Reshaping a nanobody against a Peronospora elicitin

The starting design is a nanobody that sits against a mostly helical face of an elicitin from Peronospora, using mainly its CDR2 and CDR3 loops. All structures and binding changes here are computed predictions, not laboratory measurements.

Target sequence: MNTYFTFAVAALSIISSVYAEKTYNQMDCMPEETQKSYLLLSPMLSDVNLDTCSKKTNFNLMSSTSLPSEKKTKEMCAAKECVMLIDKIKALGPVDCKVLIPTSNLKVNILEMTSTFDSKCKTNDHFGVHAYEG

Starting nanobody: QVQLQESGGGLVQAGGSLRLSCAASGSTLSDSIMGWYRQAPGKQRELVAVILGGNTYYADSVKGRFTISRDNAKNTVYLQMDSLRPEDTAVYYCNAIVLRGPPRQYWGQGTQVTVSS

Here is the predicted structure of the unmutated complex.
């Protein structure tokens, strides 16, 4: 008296995930985009967080000649005034092109800088290789 | 073409005050980023102050002592300099970035400020 059960293998599901990274325009702003950028960002000139972030980290968009390094970015992540400043600039809706900052001659895509800031702050999260139970 | 004419420089004792003026001709400054820069002997030109609309920015070295302002009716920007120190001795330059149309930058010829101790 033997009873055997045969099991049918279920069809494989393919899980597709979209891993497309956001891309940012690396071309210089057109003149009207530059004009819009200067007018749109003008409230940041008098924001107290601009000074406080600069004093804590030595990075200041108005005077720095280069973008912050990865290490400097992490220091900015730890300074709440820098985080608040970045959030305000993001909320203004910067244009997607490289604008010349006239006080420092830095060319920077402000949308890229501010939009990628949060993810750069989170890259120090411990990435444990999860032993996922499947 | 925009021309910028600075005035108000001179010799002053430490602790004194000066008011610089920069009058523009050839365009209206109301749509412009206006600024003051300075260059001391042997140093690079540095930002002092900038104004756009009602928003202002100051270098740390002058914050609380200098005030940038503008009079759109006179097409003129000012730098009020109070509590002057010998370290403020420099040639002061007016700068305009005119935003009507393609942004264009203009410089004045500079005005000497000398602060004696």
């Amino acid at each position: 008296m033997n009873t055997y059960f045969t099991f049918a293998v279920a069809a494989l599901s393919i899980i597709s995930s979209v891993y497309a990274e956001k891309t940012y325009n690396q071309m210089d702003c057109m003149p009207e985009e530059t004009q819009k950028s200067y007018l749109l960002l003008s409230p940041m000139l008098s924001d107290v967080n601009l000074d406080t972030c600069s004093k804590k980290t030595n990075f200041n968009l108005m005077s720095s000649t280069s973008l912050p390094s990865e290490k400097k970015t992490k220091e900015m992540c730890a300074a709440k005034e820098c985080v608040m400043l970045i959030d305000k600039i993001k909320a203004l809706g910067p244009v997607d092109c490289k604008v010349l900052i006239p006080t420092s001659n830095l060319k920077v895509n402000i949308l890229e800088m501010t939009s990628t800031f949060d993810s750069k702050c989170k890259t120090n999260d411990h990435f444990g290789v999860h032993a996922y139970e499947g | 073409q925009v021309q910028l004419q600075e005035s108000g420089g001179g010799l002053v004792q430490a602790g004194g005050s000066l008011r610089l003026s920069c009058a523009a001709s050839g365009s209206t400054l109301s749509d412009s980023i206006m600024g003051w820069y300075r260059q001391a002997p042997g140093k690079q030109r540095e930002l002092v102050a900038v104004i756009l609309g009602g928003n202002t920015y100051y270098a740390d070295s002058v914050k609380g002592r200098f005030t940038i302002s503008r009079d759109n009716a006179k097409n003129t920007v000012y730098l009020q300099m109070d509590s002057l120190r010998p370290e403020d001795t420099a040639v002061y330059y007016c700068n305009a970035i005119v935003l009507r149309g393609p942004p264009r930058q203009y410089w004045g010829q500079g005005t000497q400020v000398t602060v004696s101790s």

Numbering runs sequentially along each chain, without an antibody scheme. In CDR2, L52 rests on target L39 and S42, and N55 hydrogen-bonds to target S46. The nanobody's Y57 lies against target L45, L50 and M62 and hydrogen-bonds to target N60. CDR3 covers the target's P31 to L39 stretch, while framework K63 forms a salt bridge with target D51. Each mutant is built on the current lead, the best design so far.

What does L52I+T56S+P103I do to the starting design?

Result: Predicted binding is stronger. I52 trades target L39 for L41 and L45, and its backbone hydrogen-bonds to target S42. S56 gives up a backbone hydrogen bond with target S46, and I103 keeps target T34 but leaves P31. Nanobody V50 also gains contact with target T103. The repacking at 52 may help, but no substitution can be credited alone. All three go into the current lead.

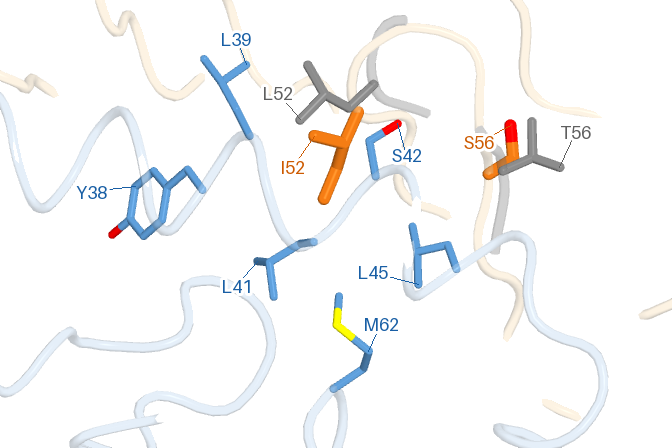
L52I and T56S near target L39, L41, S42 and L45, with old side chains gray, new ones orange and target residues blue. Dashes in these pictures mark polar contacts in a single prediction; the text goes by what most predictions agree on, which may be fewer bonds.

How does T28D+G53N+S56T fare?

Result: It is predicted to weaken binding and is dropped. Nanobody position 28 makes no lasting contact either way, while 53 and 56 still only graze the target. The cost may be indirect, since I52 shifts from target L41 toward Y38 and L39 and loses its hydrogen bond to target S42.

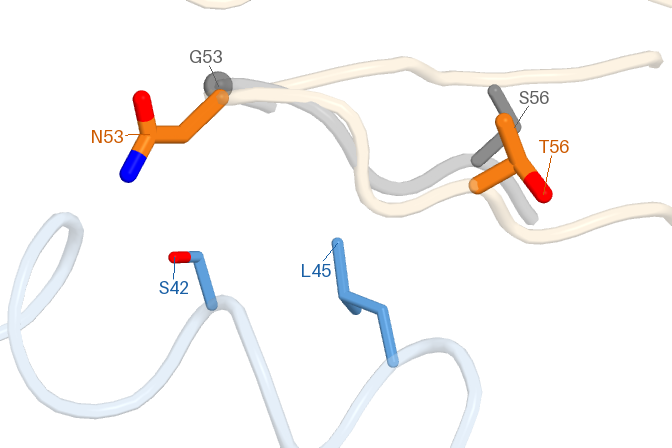
S56T and G53N beside target S42 and L45.

What happens with I52L+N55R+Y57H?

Result: Predicted binding is much weaker, and the mutant cannot be placed reliably on the target. In the current lead, which stays, these positions hold target S42 and the hydrophobic patch around L45. A long, charged arginine may fit poorly where N55 bonded to target S42, though its effect is not isolated.

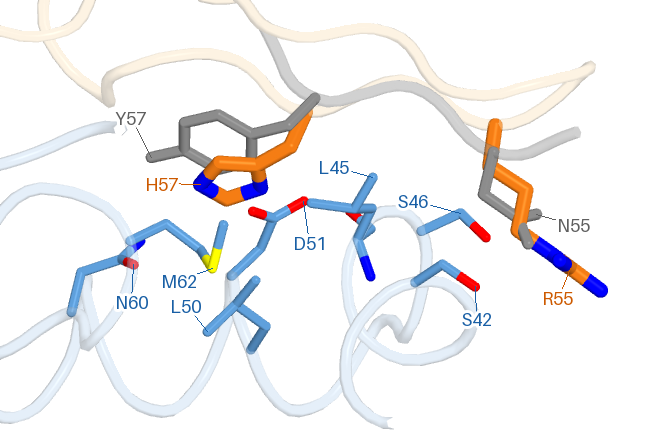
Y57H and N55R with target S42, L45, L50, N60 and M62.

What about V50T+I52T+N55S?

Result: This mutant is predicted to weaken binding sharply and is set aside, with no dependable binding position. Threonine puts hydroxyl groups where V50 met target T103 and I52 met target L41 and L45, and serine has less reach than N55. Lost hydrophobic packing and hydrogen bonding are plausible causes.

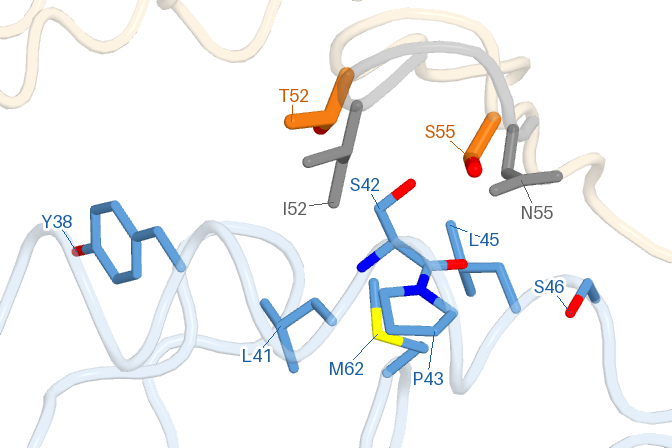
I52T and N55S laid onto the earlier design's pose, near target L41, S42 and L45.

How does T28D+I52Y compare with the current lead?

Result: Predicted binding is weaker, so neither substitution is kept. D28 finds no steady partner. Y52 lies on target Y38, L39 and S42, giving up isoleucine's contacts with target L41 and L45 and its backbone hydrogen bond. Nearby, N55 swaps a hydrogen bond from target S42 to S46.

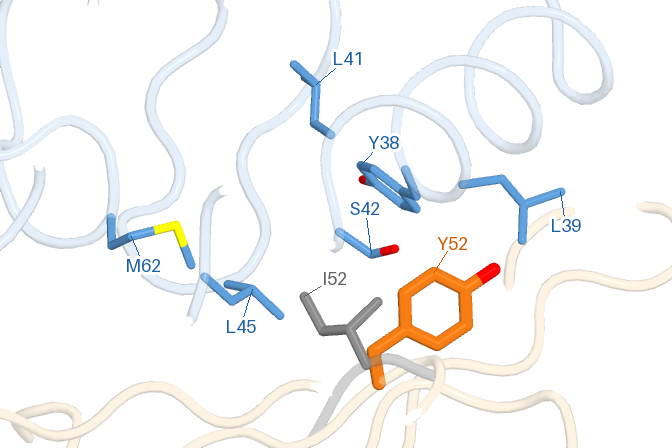
I52Y among target Y38, L39, L41, S42 and L45.

What does I52Y do alone?

Result: It too is predicted to weaken binding, and the current lead stands. Nanobody positions 52 and 55 rearrange as before, so the loss does not require T28D. In this version of the loop, the ring's new contacts apparently do not repay what isoleucine provided.

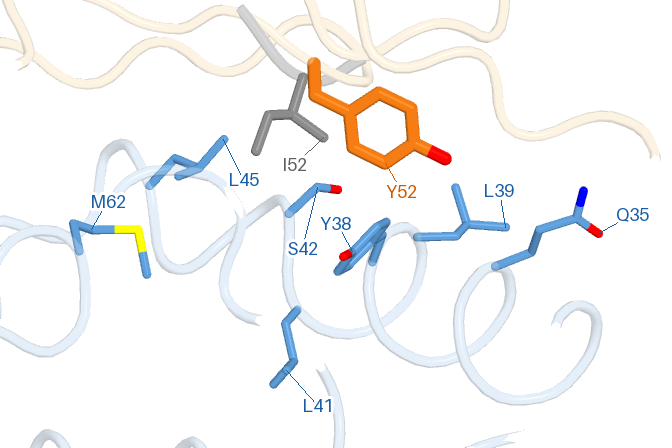
I52Y with target Q35, Y38, L39, L41 and S42.

Where does I52L+G53N+Y57H land?

Result: Predicted binding is far weaker, no convincing complex emerges, and the mutant is discarded. Histidine is smaller and more polar than Y57, which covered target L45, L50 and M62. Changing it together with other CDR2 residues may be more than this design can absorb.

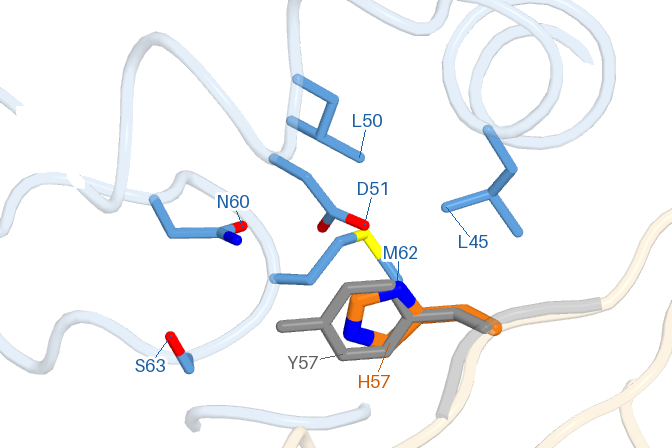
Y57H laid onto the earlier design's pose, by target L45, L50, N60 and M62.

What is the effect of Y57R+I103L?

Result: The pair is predicted to weaken binding greatly and is not kept. The nanobody's placement becomes uncertain. I103L is a modest change beside target T34, whereas Y57R replaces an aromatic ring with a flexible, charged chain at a hydrophobic patch, making it the likelier cause.

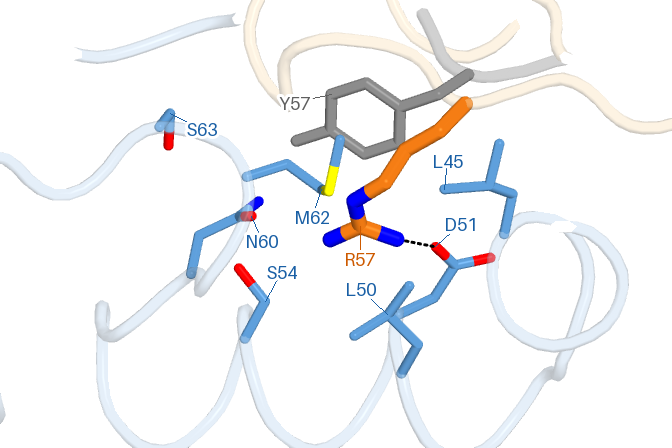
Y57R near target L45, L50, D51, N60 and M62.

How does I52Y+G53N turn out?

Result: Predicted binding is stronger. Y52 again lies on target Y38, L39 and S42. Where G53 only brushed target S42, N53 hydrogen-bonds to it and touches target L39. N55 moves its hydrogen bonding from target S42 to S46, and framework D60 trades an unfavorable approach to target D51 for a salt bridge with target K55.

Since I52Y alone is predicted to weaken binding, adding G53N makes the difference. Yet N53 hardly engaged the target in the earlier mutant that retained I52, which suggests that these neighbors work as a pair. Both join the current lead.

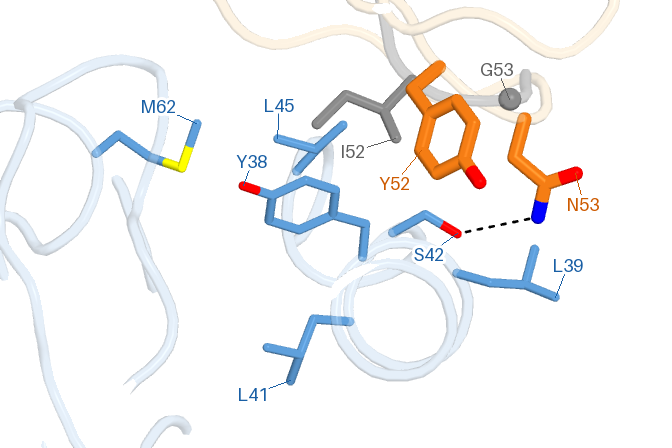
I52Y and G53N with target Y38, L39, S42 and L45.

What follows from Y52R+N53A+N55G?

Result: Predicted binding is much weaker, with no trustworthy pose, so the current lead holds. The mutant removes the ring lying on target Y38 and L39 along with the amides bonding to target S42 and S46. Glycine may also loosen the loop, but these effects cannot be separated.

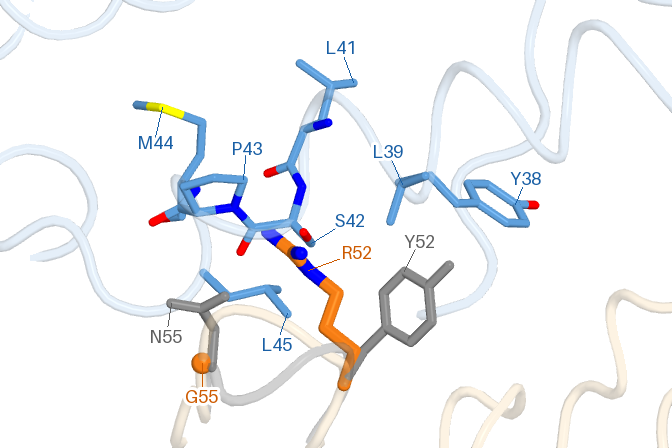
Y52R and N55G laid onto the earlier design's pose, near target Y38, L39, S42 and L45.

What does R104P do in CDR3?

Result: It is predicted to strengthen binding greatly and enters the current lead. Neither arginine nor proline here touches the target consistently. Elsewhere, N55 gains a hydrogen bond to the backbone of target S42, L99 loses contact with target Q35, and D60 again approaches target D51. These mixed shifts do not explain so large a gain. Proline restricts the backbone, so it may hold CDR3 in a suitable shape.

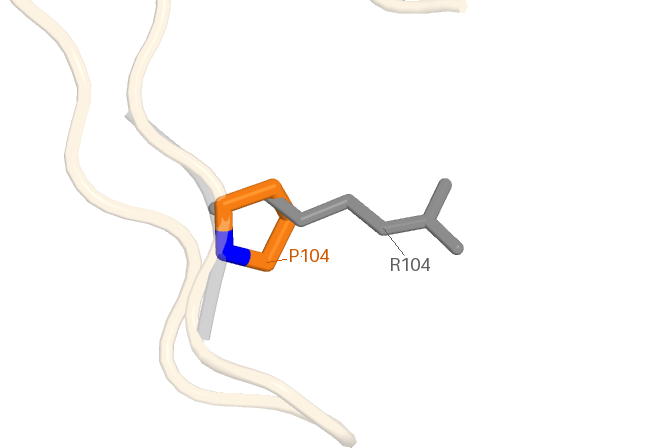
R104P, with no target residue close enough to be drawn.

How does the current lead respond to Y57I+I103L?

Result: Predicted binding is far weaker, and the mutant, lacking a well-defined pose, is dropped. I103 had been touching target P31, T34 and Q35. Isoleucine at 57 is hydrophobic but offers neither tyrosine's flat ring nor its hydrogen bond to target N60. That may be the problem, although I103L is never tested alone.

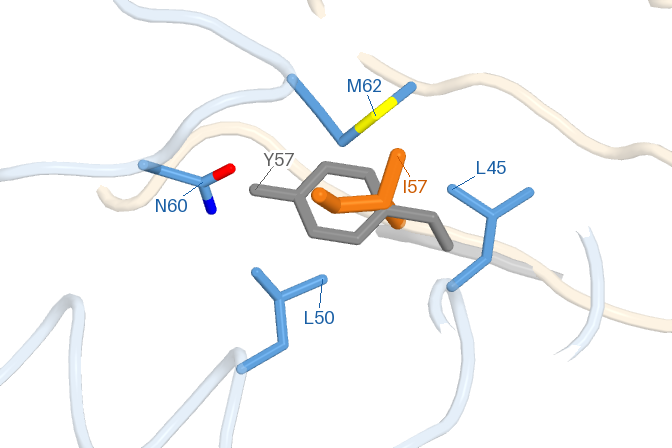
Y57I beside target L45, L50, N60 and M62.

What comes of N53H+P102I?

Result: These substitutions are predicted to weaken binding and are left behind. H53 touches target L39 but lacks asparagine's hydrogen bond to target S42, and N55 loses its bond to that serine's backbone. Nanobody position 102 only skims target P31 either way. A poorer fit at 53 or the loss of proline's stiffness could be responsible.

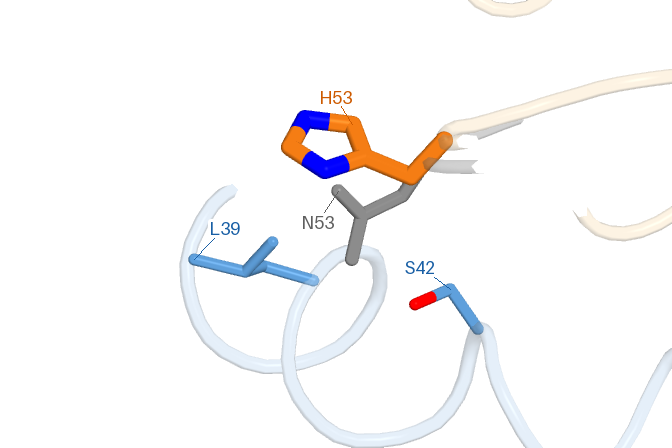
N53H next to target L39 and S42.

What about V50A+Y57I?

Result: Predicted binding is much weaker, and the current lead is unchanged. The nanobody adopts a different pose: A50 is off target T103 and just grazes target L39, while I57 leaves the target's L45, L50 and M62 patch for L39. A large loss with Y57I, this time without I103L, adds to the suspicion that isoleucine cannot anchor this site, though V50A may contribute.

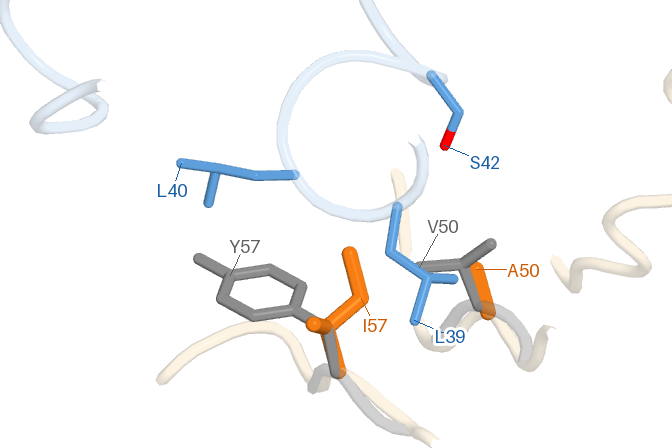
Y57I and V50A, with the old binder laid onto the new pose, near target L39, L40 and S42.

How does Y52L+Y57H fare?

Result: Predicted binding is about the same, so the current lead stays. L52 keeps target Y38 and S42 but loses L39. H57 still covers target L45, L50 and M62, and hydrogen-bonds to the backbone of target L45 instead of to N60. N53 and N55 lose hydrogen bonds to target S42, so those bonds appear dispensable here.

The same leucine and histidine appeared in two earlier mutants with far weaker predicted binding. Their surroundings, now including P104, may be what lets the design tolerate them.

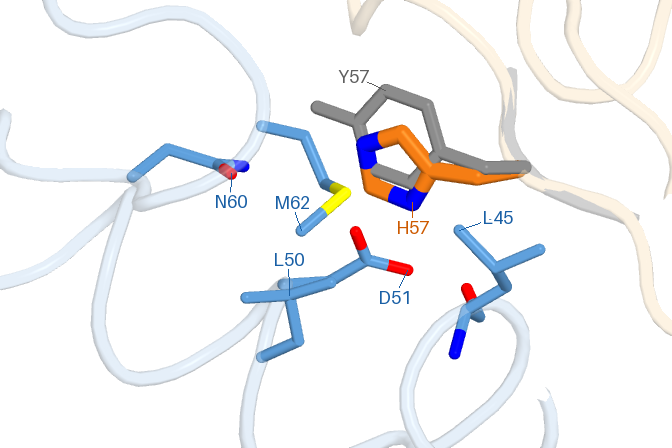
Y57H with target L45, L50, N60 and M62.

The best design overall is L52Y+G53N+T56S+P103I+R104P relative to the start, with much stronger predicted binding and a confidently modelled interface.

Final nanobody: QVQLQESGGGLVQAGGSLRLSCAASGSTLSDSIMGWYRQAPGKQRELVAVIYNGNSYYADSVKGRFTISRDNAKNTVYLQMDSLRPEDTAVYYCNAIVLRGPIPQYWGQGTQVTVSS

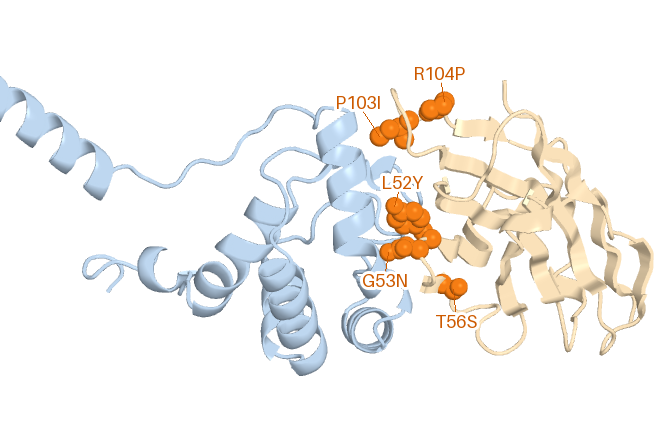
The whole final complex, with the target pale blue, the nanobody pale orange and side chains that differ from the start as orange spheres.

Against this elicitin, the predictions favor an interface centered on CDR2. Nanobody position 57 suits a ring that can also hydrogen-bond, lying over target L45, L50 and M62: tyrosine, or histidine in a supportive background. Y52 is favored over target Y38 and L39 when paired with N53, while the compact amides of N53 and N55 suit target S42 and S46. Around this core, the best design keeps hydrophobic I33 and L99 on target Y38, L47 and V50 on target T103, and I103 on target P31, T34 and Q35, with positively charged K63 opposite target D51. Proline at nanobody position 104 is strongly favored despite making no steady contact.

The predictions argue against Y52 beside G53, against combinations that put arginine or isoleucine at 57, and against stripping several CDR2 contacts at once. Most of those warnings come from grouped substitutions, so they apply more firmly to the combinations than to any single residue.